User: The target is a bacterial AMP-activated protein kinase glycogen-binding domain-containing protein.

Target sequence: MKRLILQLTAVTLCLTGCAATHYHERKSERVTFYLMAPGAEKVEFVSSLDAYNPHRASRLSGSRWAVTVVPNSEFRYFYIVDGAVFLPECELYEKDDFGSRNCVYVPGK

Starting antibody Fv, with heavy (HC) and light (LC) chains each numbered sequentially: VH: QVQLQESGPGLVKPSQTLSLTCSFSGFSLDAEGVGVGWIRQPSGKGLEWLAHIRWDGKKYYNPSLKSRLTISKDTSKNQVSLKITSVTAADTAVYFCARLDTIDRNLDSWGQGTLVTVSS VL: DIQMTQSTSSLSASVGDRVTITCRASQSVSIWLNWYQQKPGKAVKLLIYIASKLQSGVPSRFSGSGSGTDYTLTISSLQQEDFATYFCQQGYTPLLTFGQGTKLEIK

Advisor: All structures and effects on binding here are computational predictions, not measurements.

User: Does the LC P94Y mutant outperform the starting design at binding?

Advisor: No, it is predicted to underperform. LC P94, in CDR-L3, rests against target D97 and F98. Tyrosine replaces that compact, rigid ring with a bulky aromatic one, but the mutant has no reliable pose to show the consequences. The start remains the working design.

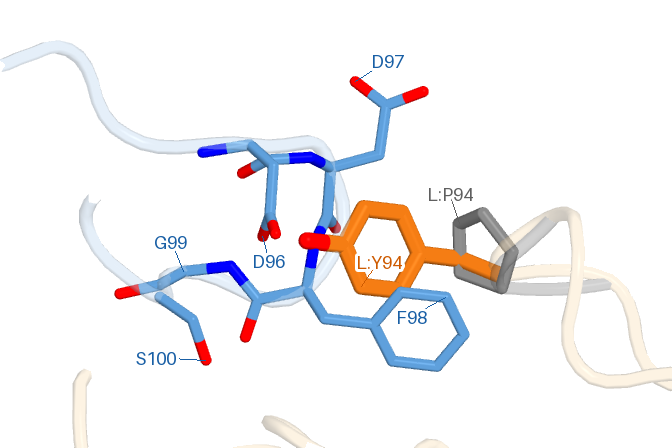
LC P94Y is overlaid on the earlier pose near target D96 through S100, with the old side chain gray, the new one orange and target residues blue. In every panel, a dashed line is a polar contact in that particular model; some don't hold up in repeat predictions, and the text doesn't count them.

User: If HC I103P + LC W32L were made, would it lose grip on the target?

Advisor: Yes, its predicted grip loosens. HC I103 in CDR-H3 touches target V85, while LC W32 in CDR-L1 covers target F78 and V85. Proline constrains the backbone and leucine offers less surface than tryptophan, so either could disturb this hydrophobic patch, though the new contacts are uncertain.

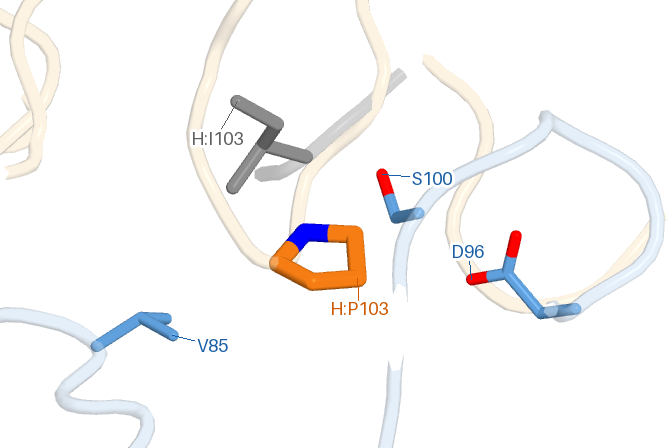
HC I103P is shown with target V85, D96 and S100.

User: Is HC I103L + LC T93Y likely to strengthen binding?

Advisor: No, it is expected to weaken it. Leucine shifts the branch point of the side chain on target V85, and tyrosine adds bulk where LC T93 only grazes target F98. The mutant cannot be placed confidently, and neither edit can be blamed alone.

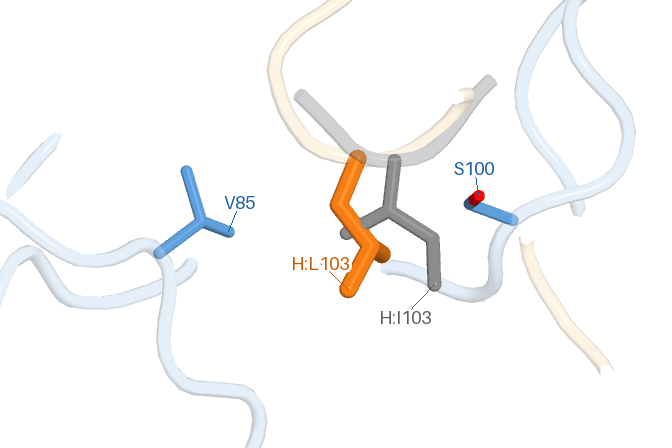
HC I103L is shown with target V85 and S100.

User: Does HC D104Y + HC R105I outperform the working design?

Advisor: No, its modelled binding is worse. In CDR-H3, HC D104 hardly reaches target V85, but HC R105 forms a salt bridge with target D96 and lies against F98. Isoleucine cannot supply that charge, a plausible cost, although the pose is unresolved and the tyrosine may contribute.

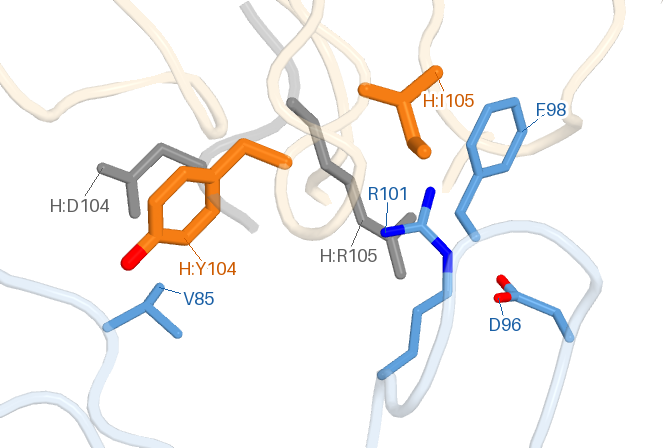
HC D104Y + HC R105I is shown with target V85, D96, F98 and R101.

User: Would LC I50W + LC P94T lose grip?

Advisor: Yes, a looser grip is predicted. LC I50, in CDR-L2, skims target I80, G83 and V85. Tryptophan might be too large there, or threonine might replace proline poorly against target D97 and F98. Without a dependable pose, both remain possible.

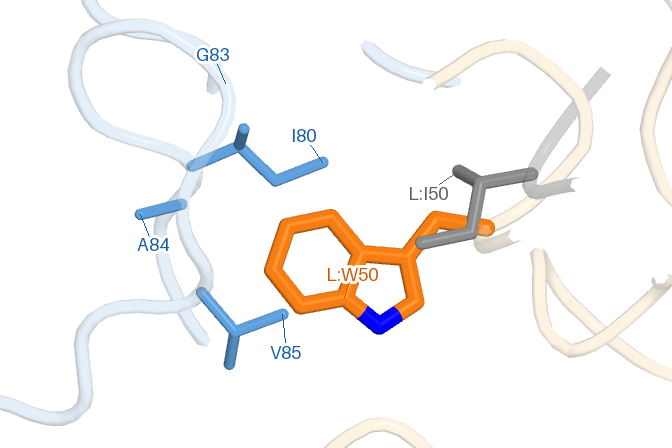
LC I50W is shown with target I80, G83, A84 and V85.

User: Is LC S30M likely to strengthen binding?

Advisor: No, the prediction is weaker binding. LC S30, in CDR-L1, sits against target Y52 and hydrogen-bonds to its backbone. Methionine is longer and lacks the hydroxyl, and where it would settle is unclear.

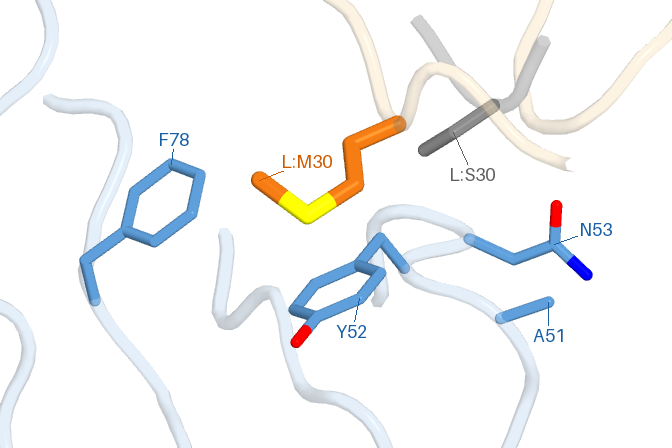
LC S30M is shown with target A51, Y52, N53 and F78.

User: Does LC S30V outperform the working design?

Advisor: No, it is computed to underperform, with no trustworthy pose. Valine is shorter than methionine but branches next to the backbone. Both are bulkier than serine, so crowding against the target's Y52 loop is one possible explanation.

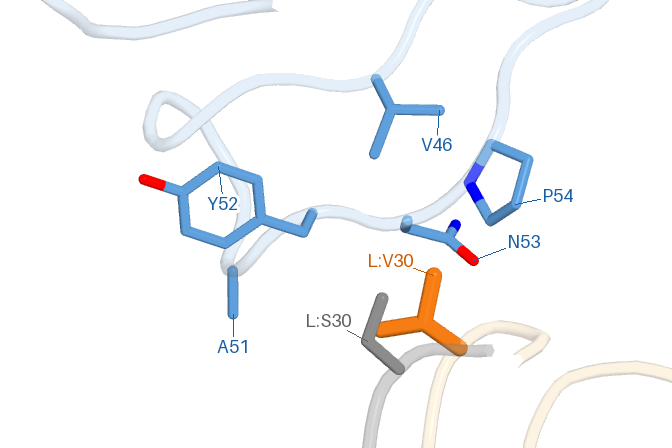
LC S30V is shown with target V46, A51, Y52, N53 and P54.

User: Would HC R105S + LC G91D loosen the antibody's hold?

Advisor: Yes, its hold is expected to loosen. Serine cannot reproduce the salt bridge from HC R105 to target D96. LC G91 only brushes target F98, and aspartate there brings negative charge toward an already acidic stretch. Either could hurt, but the mutant's placement is uncertain.

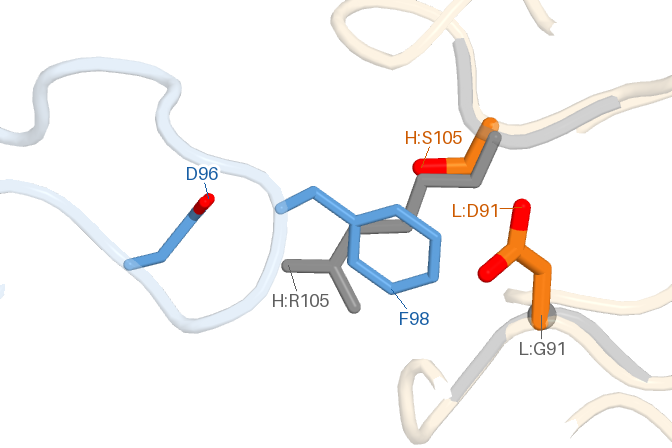
HC R105S + LC G91D is overlaid on the earlier pose beside target D96 and F98.

User: Is LC P94E likely to strengthen binding?

Advisor: No, it is predicted to weaken it. Glutamate puts an acid where proline meets target D97 and F98. Repulsion from D97 is a reasonable inference, with no firm pose to confirm it.

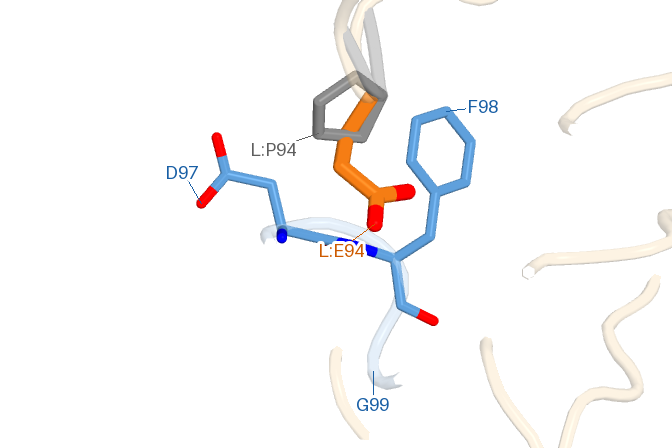
LC P94E is overlaid on the earlier pose beside target D97, F98 and G99.

User: Does HC W55V + HC I103M outperform the working design?

Advisor: No, it underperforms in the prediction. HC W55, in CDR-H2, lies on target G99. Glycine leaves the backbone accessible to a flat ring, and valine may not reach it. Methionine also changes the side chain facing target V85, and no reliable pose separates the effects.

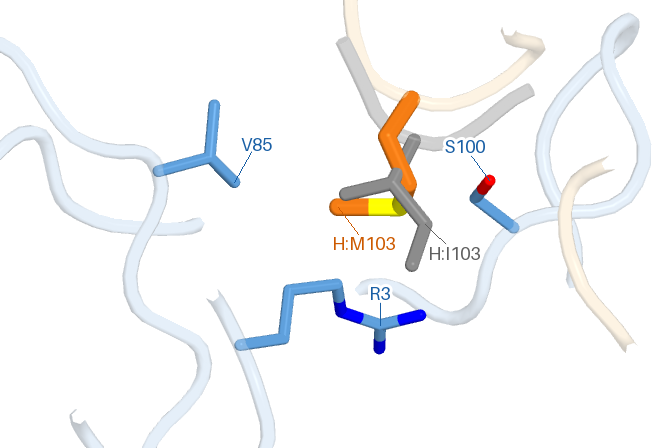
HC I103M is shown with target R3, V85 and S100.

User: If HC Y60R + HC I103T were made, would it lose grip?

Advisor: No, its predicted grip tightens, and it becomes the working design. HC R60, in CDR-H2, keeps the hydrogen bond that tyrosine makes to the target D97 backbone. HC T103 still touches target V85, although LC W32 loses its contact there. Positive charge near target D96 and D97 may help, but the contacts do not explain the gain, and neither edit is tested alone.

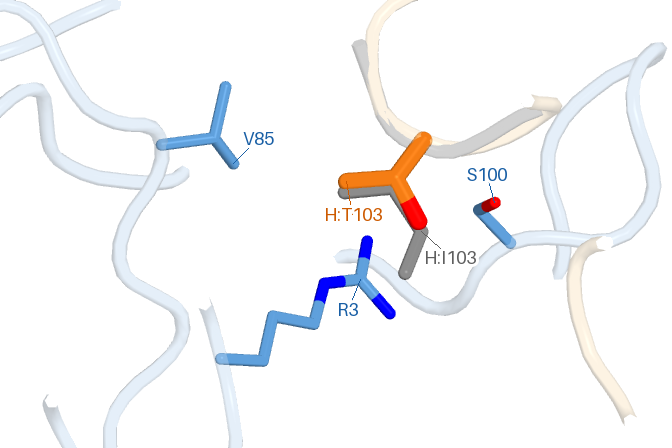
HC I103T is shown with target R3, V85 and S100.

User: Is LC S30G likely to strengthen binding?

Advisor: Yes, the predicted gain is large, and the edit joins the working design. Before the edit, LC S30 hydrogen-bonds to the backbones of target A51 and Y52, whereas glycine only skims that loop. Its neighbors gain instead: LC S28 hydrogen-bonds to target N53, and LC I31 reaches target V46 and forms a backbone-to-backbone hydrogen bond with Y52.

Glycine's small size and flexibility probably let CDR-L1 settle closer, which also fits the losses with methionine and valine. A side chain can make hydrogen bonds and still obstruct a better arrangement.

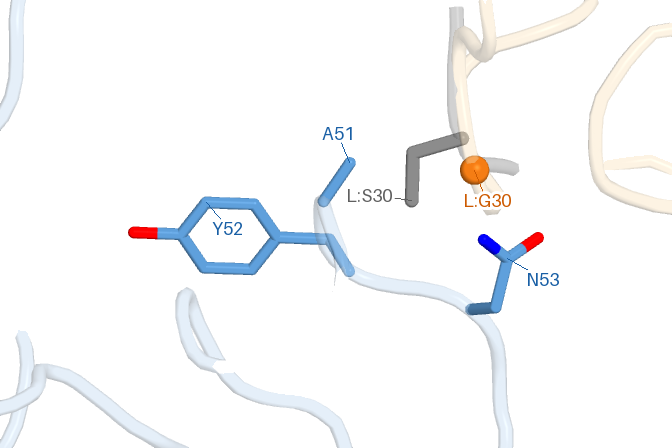
LC S30G is shown with target A51, Y52 and N53.

User: Does HC R60N + HC T102I outperform this working design?

Advisor: No, it is predicted to bind less well. HC I102 keeps threonine's contact with target F98 and its backbone hydrogen bond to target S100, and adds contact with G99. HC L100 also reaches target F98. However, the shorter, neutral HC N60 loses the bond to target D97 and finds no stable partner. That loss may outweigh the extra packing, though the paired edits leave this open.

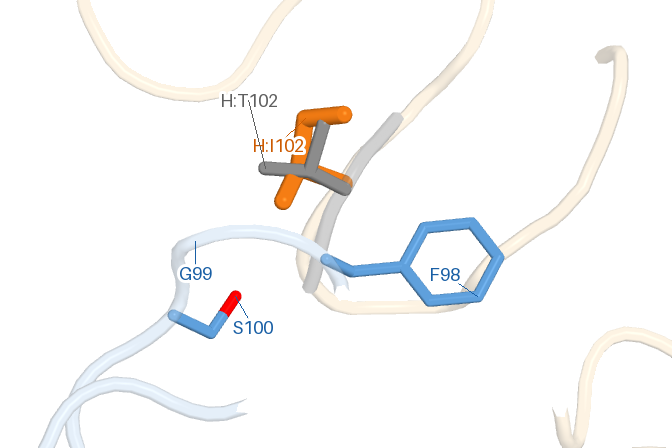
HC T102I is shown with target F98, G99 and S100.

User: Would LC K53T + LC P94Y lose grip?

Advisor: No, its modelled grip tightens, and both edits are carried forward. In CDR-L2, LC T53 retains lysine's contact with target G83 and adds a hydrogen bond to its backbone. LC Y94 gives up proline's contact with target D97 but stays against F98, while HC R60 gains a salt bridge with D97.

LC P94Y alone fares worse in the starting design, so its effect may depend on the intervening edits, such as HC Y60R, or LC K53T may supply the gain.

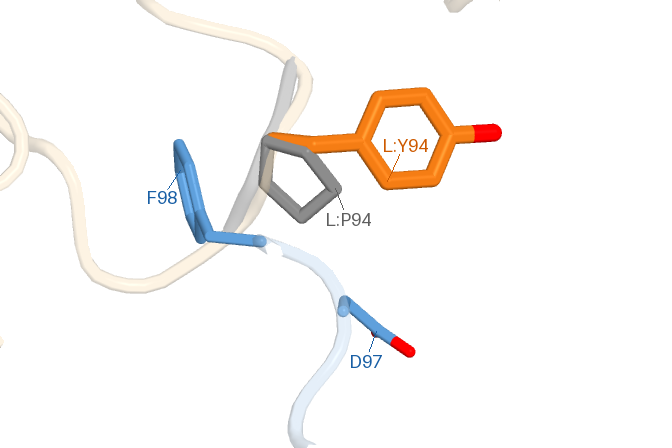
LC P94Y is shown with target D97 and F98.

User: Is LC T93I likely to strengthen binding?

Advisor: No, it is predicted to be about neutral. Threonine and isoleucine both merely graze target F98, so the added hydrophobicity seems to find little use. The working design keeps threonine.

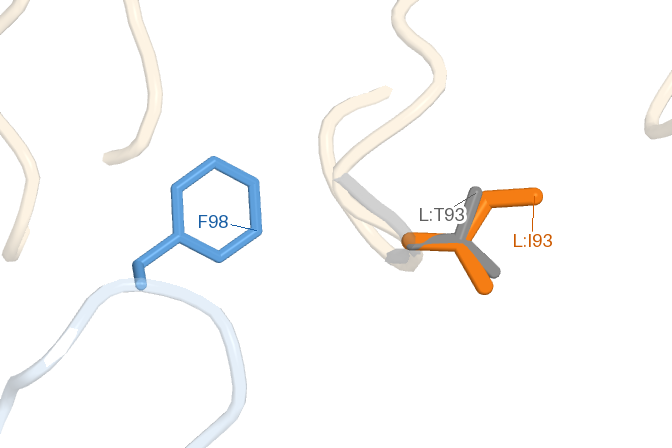
LC T93I is shown with target F98.

User: Does LC I31M outperform the working design?

Advisor: No, they are predicted to perform alike. Both residues nestle against target V46, P54, F78 and I80 and keep the backbone hydrogen bond with Y52. This patch appears to accept either hydrophobic shape, and isoleucine stays.

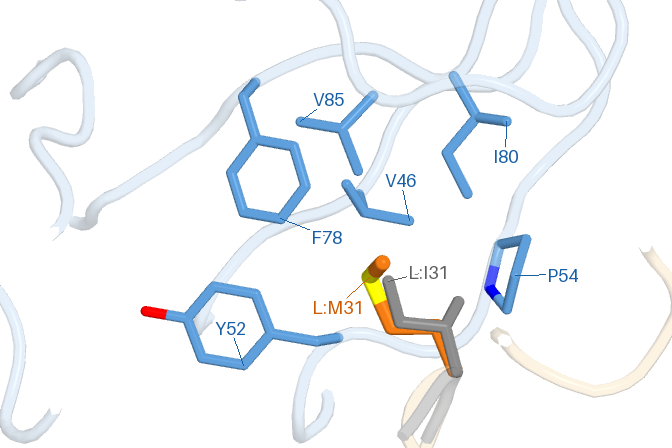
LC I31M is shown with target V46, Y52, P54, F78, I80 and V85.

User: Which design is best overall?

Advisor: The one carrying HC Y60R + HC I103T + LC S30G + LC K53T + LC P94Y. It is predicted to bind far better than the start, with a confidently modelled interface.

Its sequence is: VH: QVQLQESGPGLVKPSQTLSLTCSFSGFSLDAEGVGVGWIRQPSGKGLEWLAHIRWDGKKRYNPSLKSRLTISKDTSKNQVSLKITSVTAADTAVYFCARLDTTDRNLDSWGQGTLVTVSS VL: DIQMTQSTSSLSASVGDRVTITCRASQSVGIWLNWYQQKPGKAVKLLIYIASTLQSGVPSRFSGSGSGTDYTLTISSLQQEDFATYFCQQGYTYLLTFGQGTKLEIK

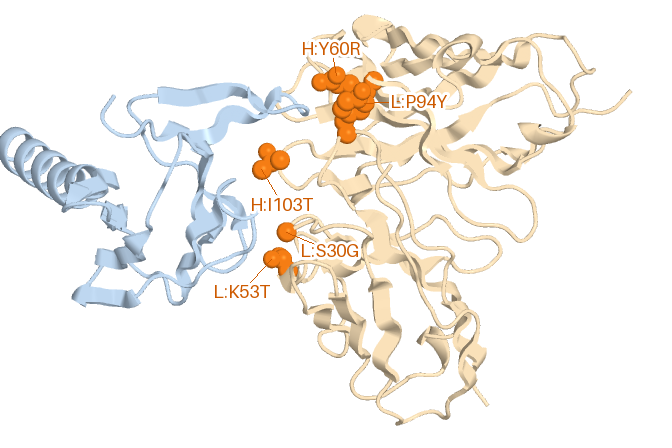
The final complex shows the target in pale blue and the binder in pale orange, with side chains that differ from the start as orange spheres.

User: What does this target want from a binder?

Advisor: Along target D96 to S100, the predictions favor positive charge beside the acids and packing around F98. HC R105 pairs with target D96, HC R60 pairs with target D97, and HC R54 hydrogen-bonds to the backbone. HC R54, T102 and R105 join LC Y94 and L96 around target F98, while the HC W55 ring covers target G99.

On the target's hydrophobic patch, they favor isoleucine or methionine at LC 31, supported by LC W32 on target Y52 and F78, LC I50 on target I80 and HC T103 on target V85. Glycine at LC 30 gives the clearest single gain, apparently by letting its neighbors engage target Y52 and N53. At LC 53, a short polar side chain can bond to the target G83 backbone.

The predictions disfavor bulk at LC 30 and glutamate at LC 94. Replacing HC R60, HC R105, HC W55 or LC W32 also looks risky, though that evidence comes only from paired edits.